# Tuning a helical minibinder against a bacterial mobilisation domain protein

The starting design is a 77-residue minibinder that lays its first and third helices against a helical, largely hydrophobic surface of a bacterial mobilisation domain-containing protein from Pseudomonadota.

Target: MPANSAQYQREYRQRTKRQYKDVSVRLPVADYRELKSYGQANGMRLATVLREGALAQIRGANLRSSGVEEELKELRFLLSTIANNVNQMAHHSNVVRHVVDEGGALQTLKELEALIEGFVEDKLKSP

Starting design: DELEKILEKLGEIIEIFEEILKKMGVTEEEMEEMYEAIKNNDEPPEDDPKSPQYYRLVRQILMLIKMYIFVKRLKKQ

The two are predicted to dock like this:
Amino acid sequence: MPANSAQYQREYRQRTKRQYKDVSVRLPVADYRELKSYGQANGMRLATVLREGALAQIRGANLRSSGVEEELKELRFLLSTIANNVNQMAHHSNVVRHVVDEGGALQTLKELEALIEGFVEDKLKSP
Amino acid sequence: DELEKILEKLGEIIEIFEEILKKMGVTEEEMEEMYEAIKNNDEPPEDDPKSPQYYRLVRQILMLIKMYIFVKRLKKQ
Repeated sequence: MPANSAQYQREYRQRTKRQYKDVSVRLPVADYRELKSYGQANGMRLATVLREGALAQIRGANLRSSGVEEELKELRFLLSTIANNVNQMAHHSNVVRHVVDEGGALQTLKELEALIEGFVEDKLKSP
Repeated sequence: DELEKILEKLGEIIEIFEEILKKMGVTEEEMEEMYEAIKNNDEPPEDDPKSPQYYRLVRQILMLIKMYIFVKRLKKQ
């Protein structure tokens, strides 16, 4: 038998303690029943429901709480305003019209608006 | 990947608008002066031969650059 068996058990408990922490939560009976019923309907133990629910809230809230959706909506409005300004300038200047047409500026703006709308709908909206 | 496409299109439109200013006769030095005026909330000189449309376009370019930086930071998350 290795002489350091007690040391091995101590190191094992230390390593496991660092990887996992136990948390106790008291729940009102009504909340317990609701969470338990959800878990049973989805094949999840109560601890799993709590862990995944809390993490999903935090992960979704981080994106939404940073104001990302609002900033991207402001970018879309800015792009629309810019497109109107560019159209007005191109209407009154053949030089501007040439640059706008040759560079594809209006098409690029439309594509950018669509990309932003798609990102907002696909990644930032709650289900 | 969606954010990378957004960054690419933002960069493209910024370059196109800077080319418009260049073709309209705005020098890099004048563009820098306009950028500084906008950052300081200064009004353009009332007898500036560059029309308010040029000043508005430069302001829009600065906002696009700010948004480019924002999306780039978002991509790193």

Binder helix 1 covers much of the target from Val96 to Phe119, while helix 3 follows the stretch from Val68 to Met89. All structures and binding outcomes here are computed predictions, not measurements. Each step mutates the baseline, meaning the best binder so far.

## Step 1: Leu3 to Ala, Ile6 to Arg

In helix 1, Leu3 rests on target Phe119, and Ile6 on target Leu112, Leu115 and Ile116. The variant is far inferior by the score, and the model cannot place it with confidence. A charge among hydrophobic residues is a likely cause, though shortening Leu3 may also matter.

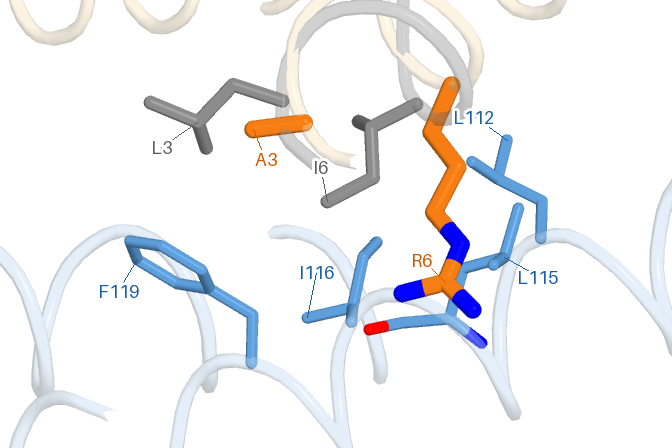
Ile6 to Arg and Leu3 to Ala, overlaid on the earlier pose, with old side chains gray, new ones orange, and target Leu112, Leu115, Ile116 and Phe119 blue. Dashes in these pictures mark polar contacts in a single prediction; the text goes by what most predictions agree on, which may be fewer bonds.

## Step 2: Ile6 to Val, Gln60 to Leu

Ile6 occupies that same patch, while Gln60 in helix 3 touches target Ile82 and hydrogen-bonds to Asn85. By the model, binding becomes much less likely, and no reliable pose emerges. Valine offers less bulk and leucine cannot form the hydrogen bond, so either could be responsible.

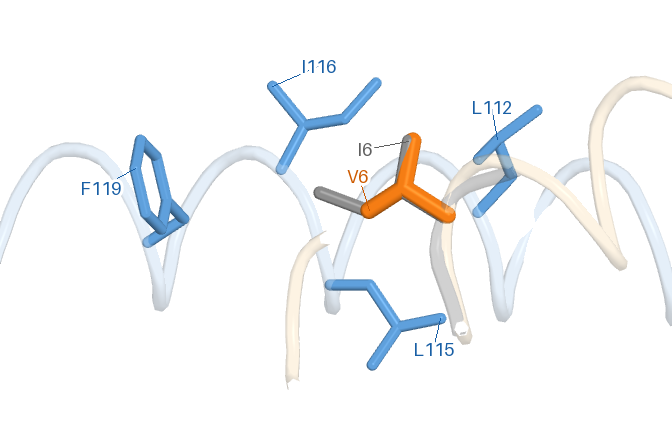
Ile6 to Val, overlaid on the earlier pose beside target Leu112, Leu115, Ile116 and Phe119.

## Step 3: Ile6 to Trp, Leu57 to Trp

Ile6 meets the patch around target Leu115, and Leu57 leans on target Met89. This pair proves far inferior by the score. Its placement is uncertain, perhaps because one or both large rings keep the helices from seating.

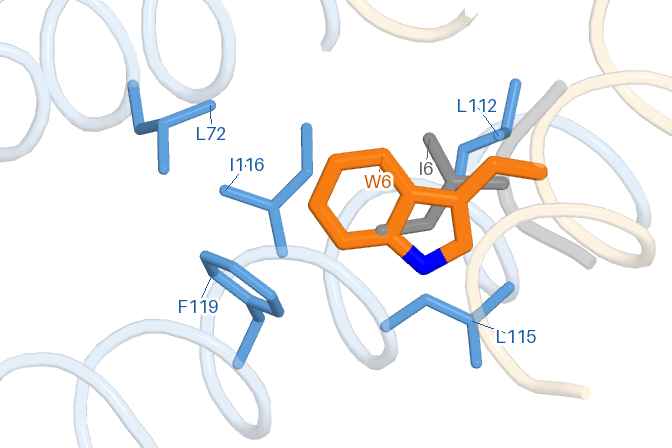
Ile6 to Trp among target Leu72, Leu112, Leu115, Ile116 and Phe119.

## Step 4: Met63 to Asp

Met63 in helix 3 lies against target Leu78. The score is essentially unchanged, and the mutation is not kept. Aspartate still touches Leu78, and binder Gln53 gains contact with target Met89. The site may be exposed enough to tolerate a charge.

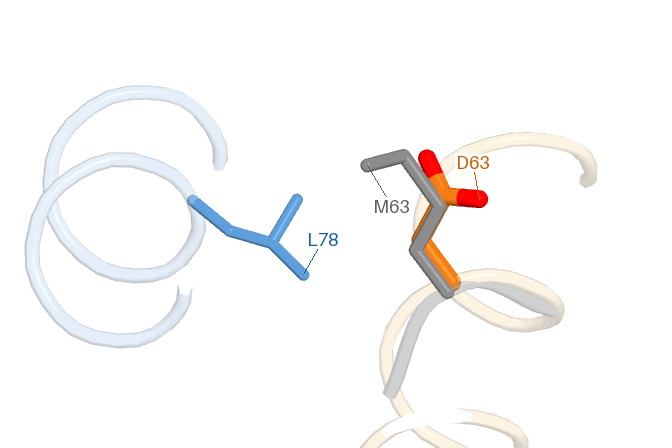
Met63 to Asp beside target Leu78.

## Step 5: Glu2 to Leu

Glu2 touches target Phe119 and sits near the similarly charged Asp122. The model finds the variant about as likely to bind, so the baseline stays. Leucine keeps the Phe119 contact and removes the repulsion, which suggests that the repulsion costs little.

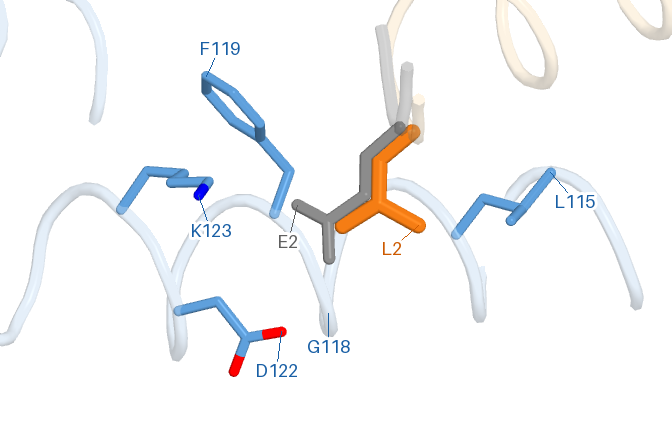
Glu2 to Leu near target Phe119 and Asp122.

## Step 6: Ile13 to Leu, Phe70 to Ile

Ile13 contacts target Ala105, Thr108 and Leu109, while Phe70 contacts target Val68 and Glu71. The result is superior by the score, and both mutations enter the baseline.

The pose shifts. Leu13 trades target Ala105 for Leu112, and Ile70 settles against target Glu71, Glu74 and Leu75. Each reaches an additional leucine, plausibly improving the hydrophobic fit, but neither can be credited alone.

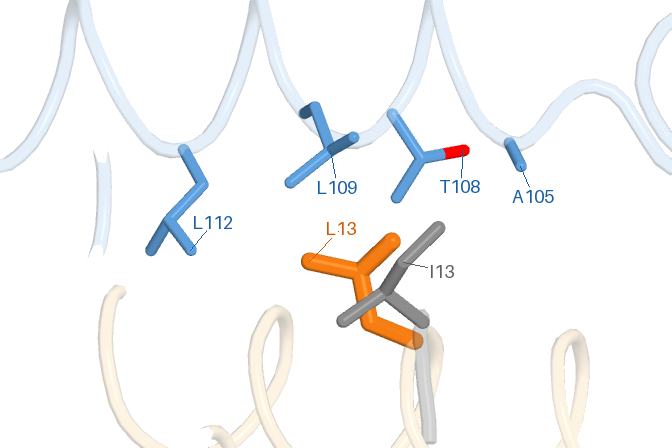
Ile13 to Leu, with the old binder overlaid on the new pose, beside target Ala105, Thr108, Leu109 and Leu112.

## Step 7: Ile70 to Asn

Ile70 now sits against target Glu71, Glu74 and Leu75. With asparagine, the design is far less likely to bind, by the model. The pose moves, and Asn70 hydrogen-bonds to Glu71 but leaves the other two. The bond apparently cannot repay the lost packing.

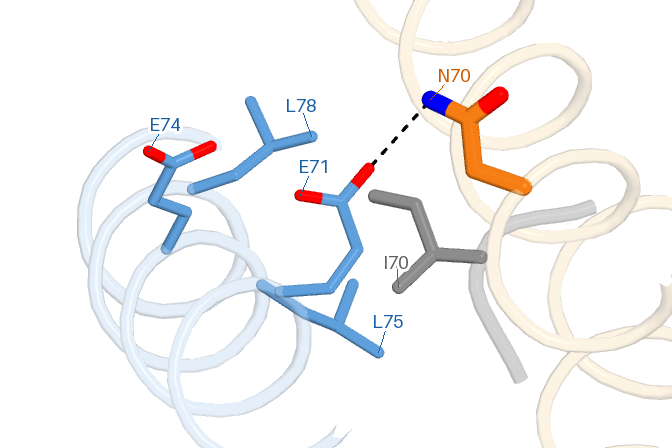
Ile70 to Asn beside target Glu71, Glu74, Leu75 and Leu78.

## Step 8: Leu13 to Ile, Gln77 to Glu

Leu13 contacts target Thr108, Leu109 and Leu112, whereas the terminal Gln77 only grazes target Val68 and Glu71. By the score, this combination is far inferior. In a shifted pose, Ile13 swaps Leu112 for target Ala105, and Glu77 just brushes Val68. Losing Leu112 may be the cause, though added negative charge near Glu71 could contribute.

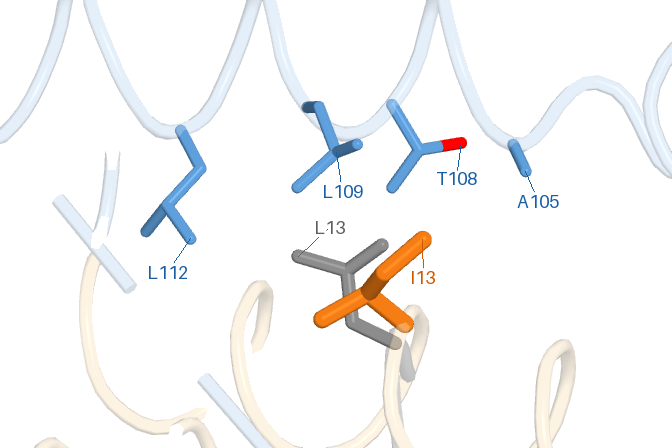
Leu13 to Ile, with the old binder overlaid on the new pose, near target Ala105, Thr108, Leu109 and Leu112.

## Step 9: Leu3 to Ala, Gln60 to Arg

Leu3 rests on target Phe119. Gln60 hydrogen-bonds to target Asn85 and, in this baseline, touches Met89. The model rates the variant less likely to bind. Ala3 hardly reaches Phe119, and Arg60 touches Asn85 without the hydrogen bond or the Met89 contact. Either loss could explain the drop.

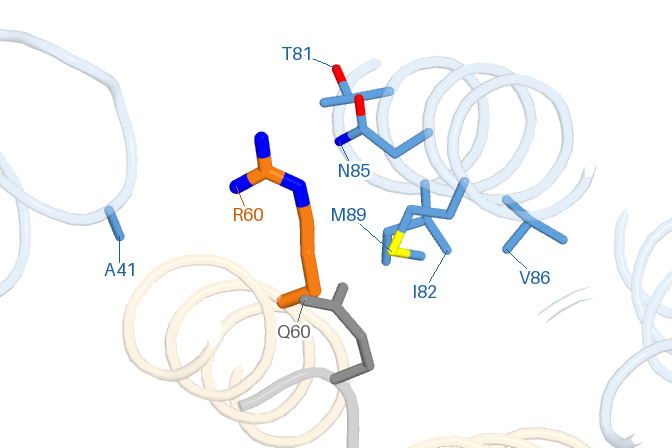
Gln60 to Arg near target Ile82, Asn85 and Met89.

## Step 10: Leu13 to Asn, Leu57 to Val

Leu13 nestles among target Thr108, Leu109 and Leu112, and Leu57 meets target Met89. The variant comes out far inferior by the score. Val57 retains Met89, but Asn13 keeps only Thr108, so losing both leucine contacts seems the likelier cause.

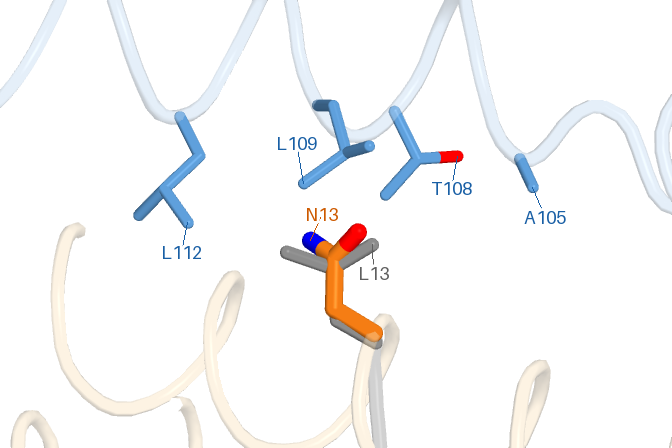
Leu13 to Asn among target Ala105, Thr108, Leu109 and Leu112.

## Step 11: Ile70 to Met

This mutation again replaces the side chain facing target Glu71, Glu74 and Leu75. Binding is less likely, by the model. Met70 touches the same three residues, so its contacts do not explain the result. A flexible chain may simply pack less firmly than branched isoleucine.

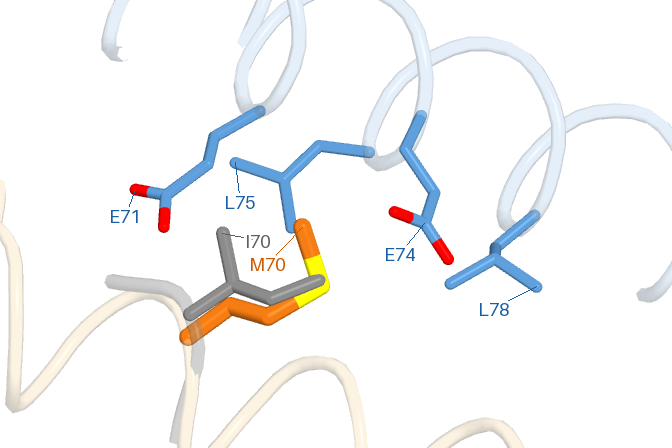
Ile70 to Met beside target Glu71, Glu74, Leu75 and Leu78.

## Step 12: Leu13 to Tyr

Here Leu13, which meets target Thr108, Leu109 and Leu112, changes alone. Tyrosine is far inferior by the score. It touches target Ala105, Thr108 and Leu109 but misses Leu112, as isoleucine and asparagine do. Leucine's shape probably matters, and extra bulk is no substitute.

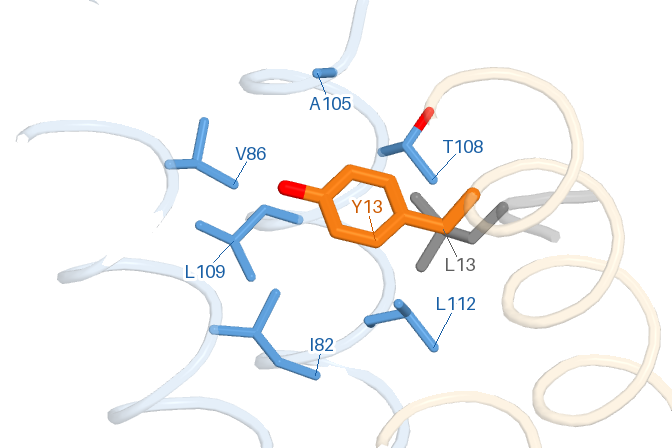
Leu13 to Tyr near target Ala105, Thr108, Leu109 and Leu112.

## Step 13: Ile70 to Arg

Ile70 touches two acidic target residues, Glu71 and Glu74, as well as Leu75. By the model, the arginine variant is much less likely to bind. Arg70 forms salt bridges with both glutamates yet loses Leu75. Surface salt bridges compete with water and are probably worth less here than the hydrophobic contact.

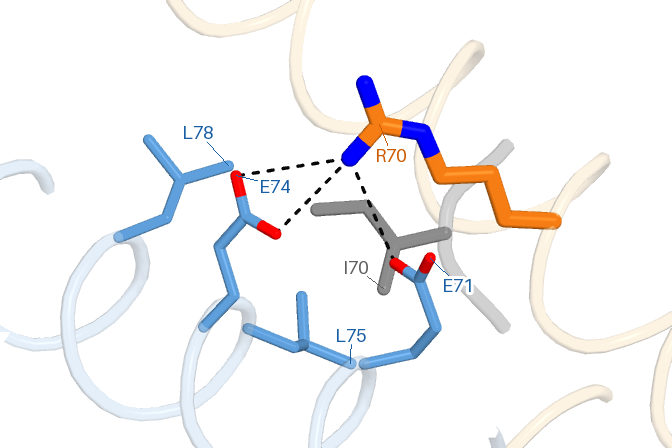
Ile70 to Arg beside target Glu71, Glu74, Leu75 and Leu78.

## Step 14: Glu2 to Tyr, Ile70 to Arg

Glu2 lies against target Phe119 and Asp122, and Ile70 against target Glu71, Glu74 and Leu75. The score marks the pair as far inferior. Tyr2 adds contacts with target Leu115 and Gly118, while Arg70 again bridges the glutamates without Leu75. Arginine alone causes a large drop, and tyrosine evidently does not rescue it.

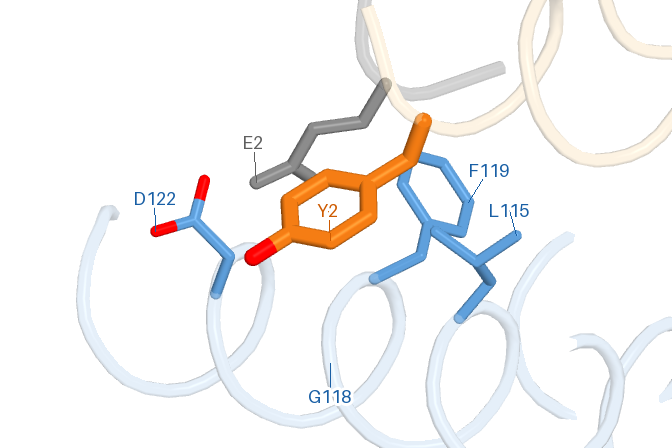
Glu2 to Tyr near target Leu115, Gly118, Phe119 and Asp122.

## Step 15: Gln53 to Ile

Gln53 in helix 3 only skims target Met89, Ser93 and Val96. The variant is more likely to bind, by the model, and becomes the baseline. Ile53 packs against Met89 and Val96, and binder Met24 also gains Val96. The benefit probably comes from filling out a loosely covered hydrophobic patch.

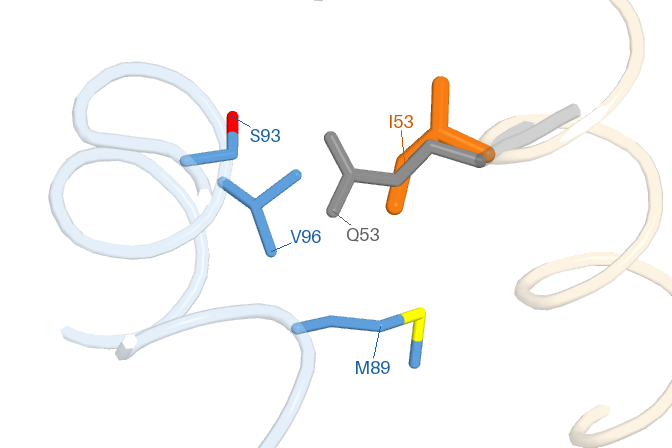
Gln53 to Ile beside target Met89, Ser93 and Val96.

## Step 16: Ile6 to Met, Ile16 to Val

Ile6 contacts target Leu115 and Ile116, and Ile16 contacts target Ala105 and Thr108. The score stays about level, so neither mutation is kept. Met6 adds target Leu112 and Phe119, while Val16 trades Thr108 for target Val99 and Gly103. Binder Glu2 and Lys9 lose contacts, which may offset the gains.

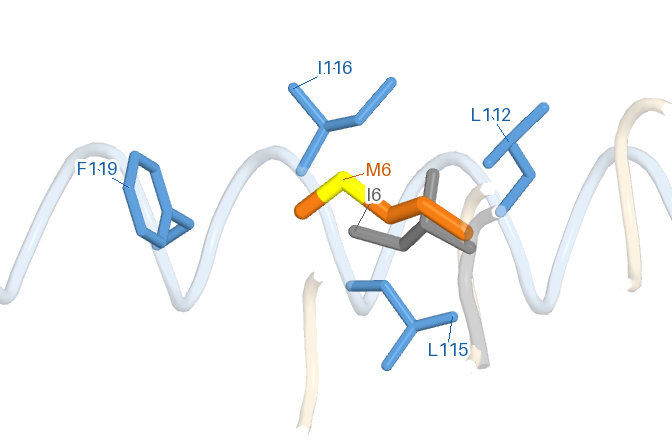
Ile6 to Met, with the old binder overlaid on the new pose, beside target Leu112, Leu115, Ile116 and Phe119.

## The final design

The best design comes from step 15. It carries Ile13 to Leu, Gln53 to Ile and Phe70 to Ile, is superior to the start by the score, and has a confidently predicted interface.

Final sequence: DELEKILEKLGELIEIFEEILKKMGVTEEEMEEMYEAIKNNDEPPEDDPKSPIYYRLVRQILMLIKMYIIVKRLKKQ

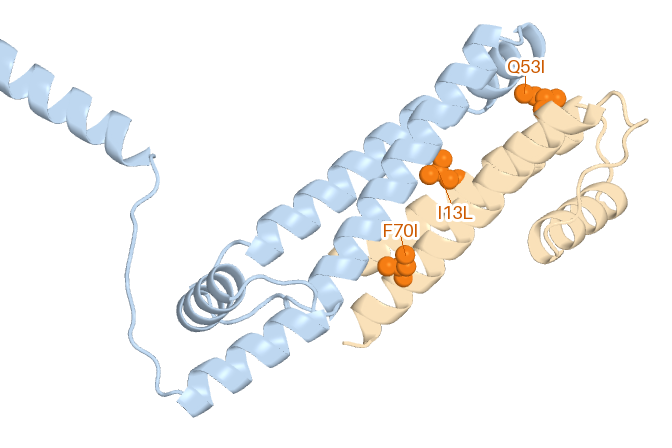
The final complex, with the target pale blue, the binder pale orange and the changed side chains as orange spheres.

## What this target wants

The predictions favor well-fitted aliphatic side chains at three binder positions: Leu13 reaching target Leu109 and Leu112, Ile53 covering target Met89 and Val96, and Ile70 meeting target Leu75. They also favor keeping binder Leu3, a medium-sized hydrophobic residue at position 6, and Gln60 with its hydrogen bond to target Asn85, although that evidence comes from paired mutations. Binder positions 2 and 63 appear more tolerant.

They disfavor tyrosine and probably asparagine at position 13, and probably arginine or tryptophan at position 6. At position 70, even methionine falls short, and polar or charged replacements fare far worse despite making new hydrogen bonds or salt bridges.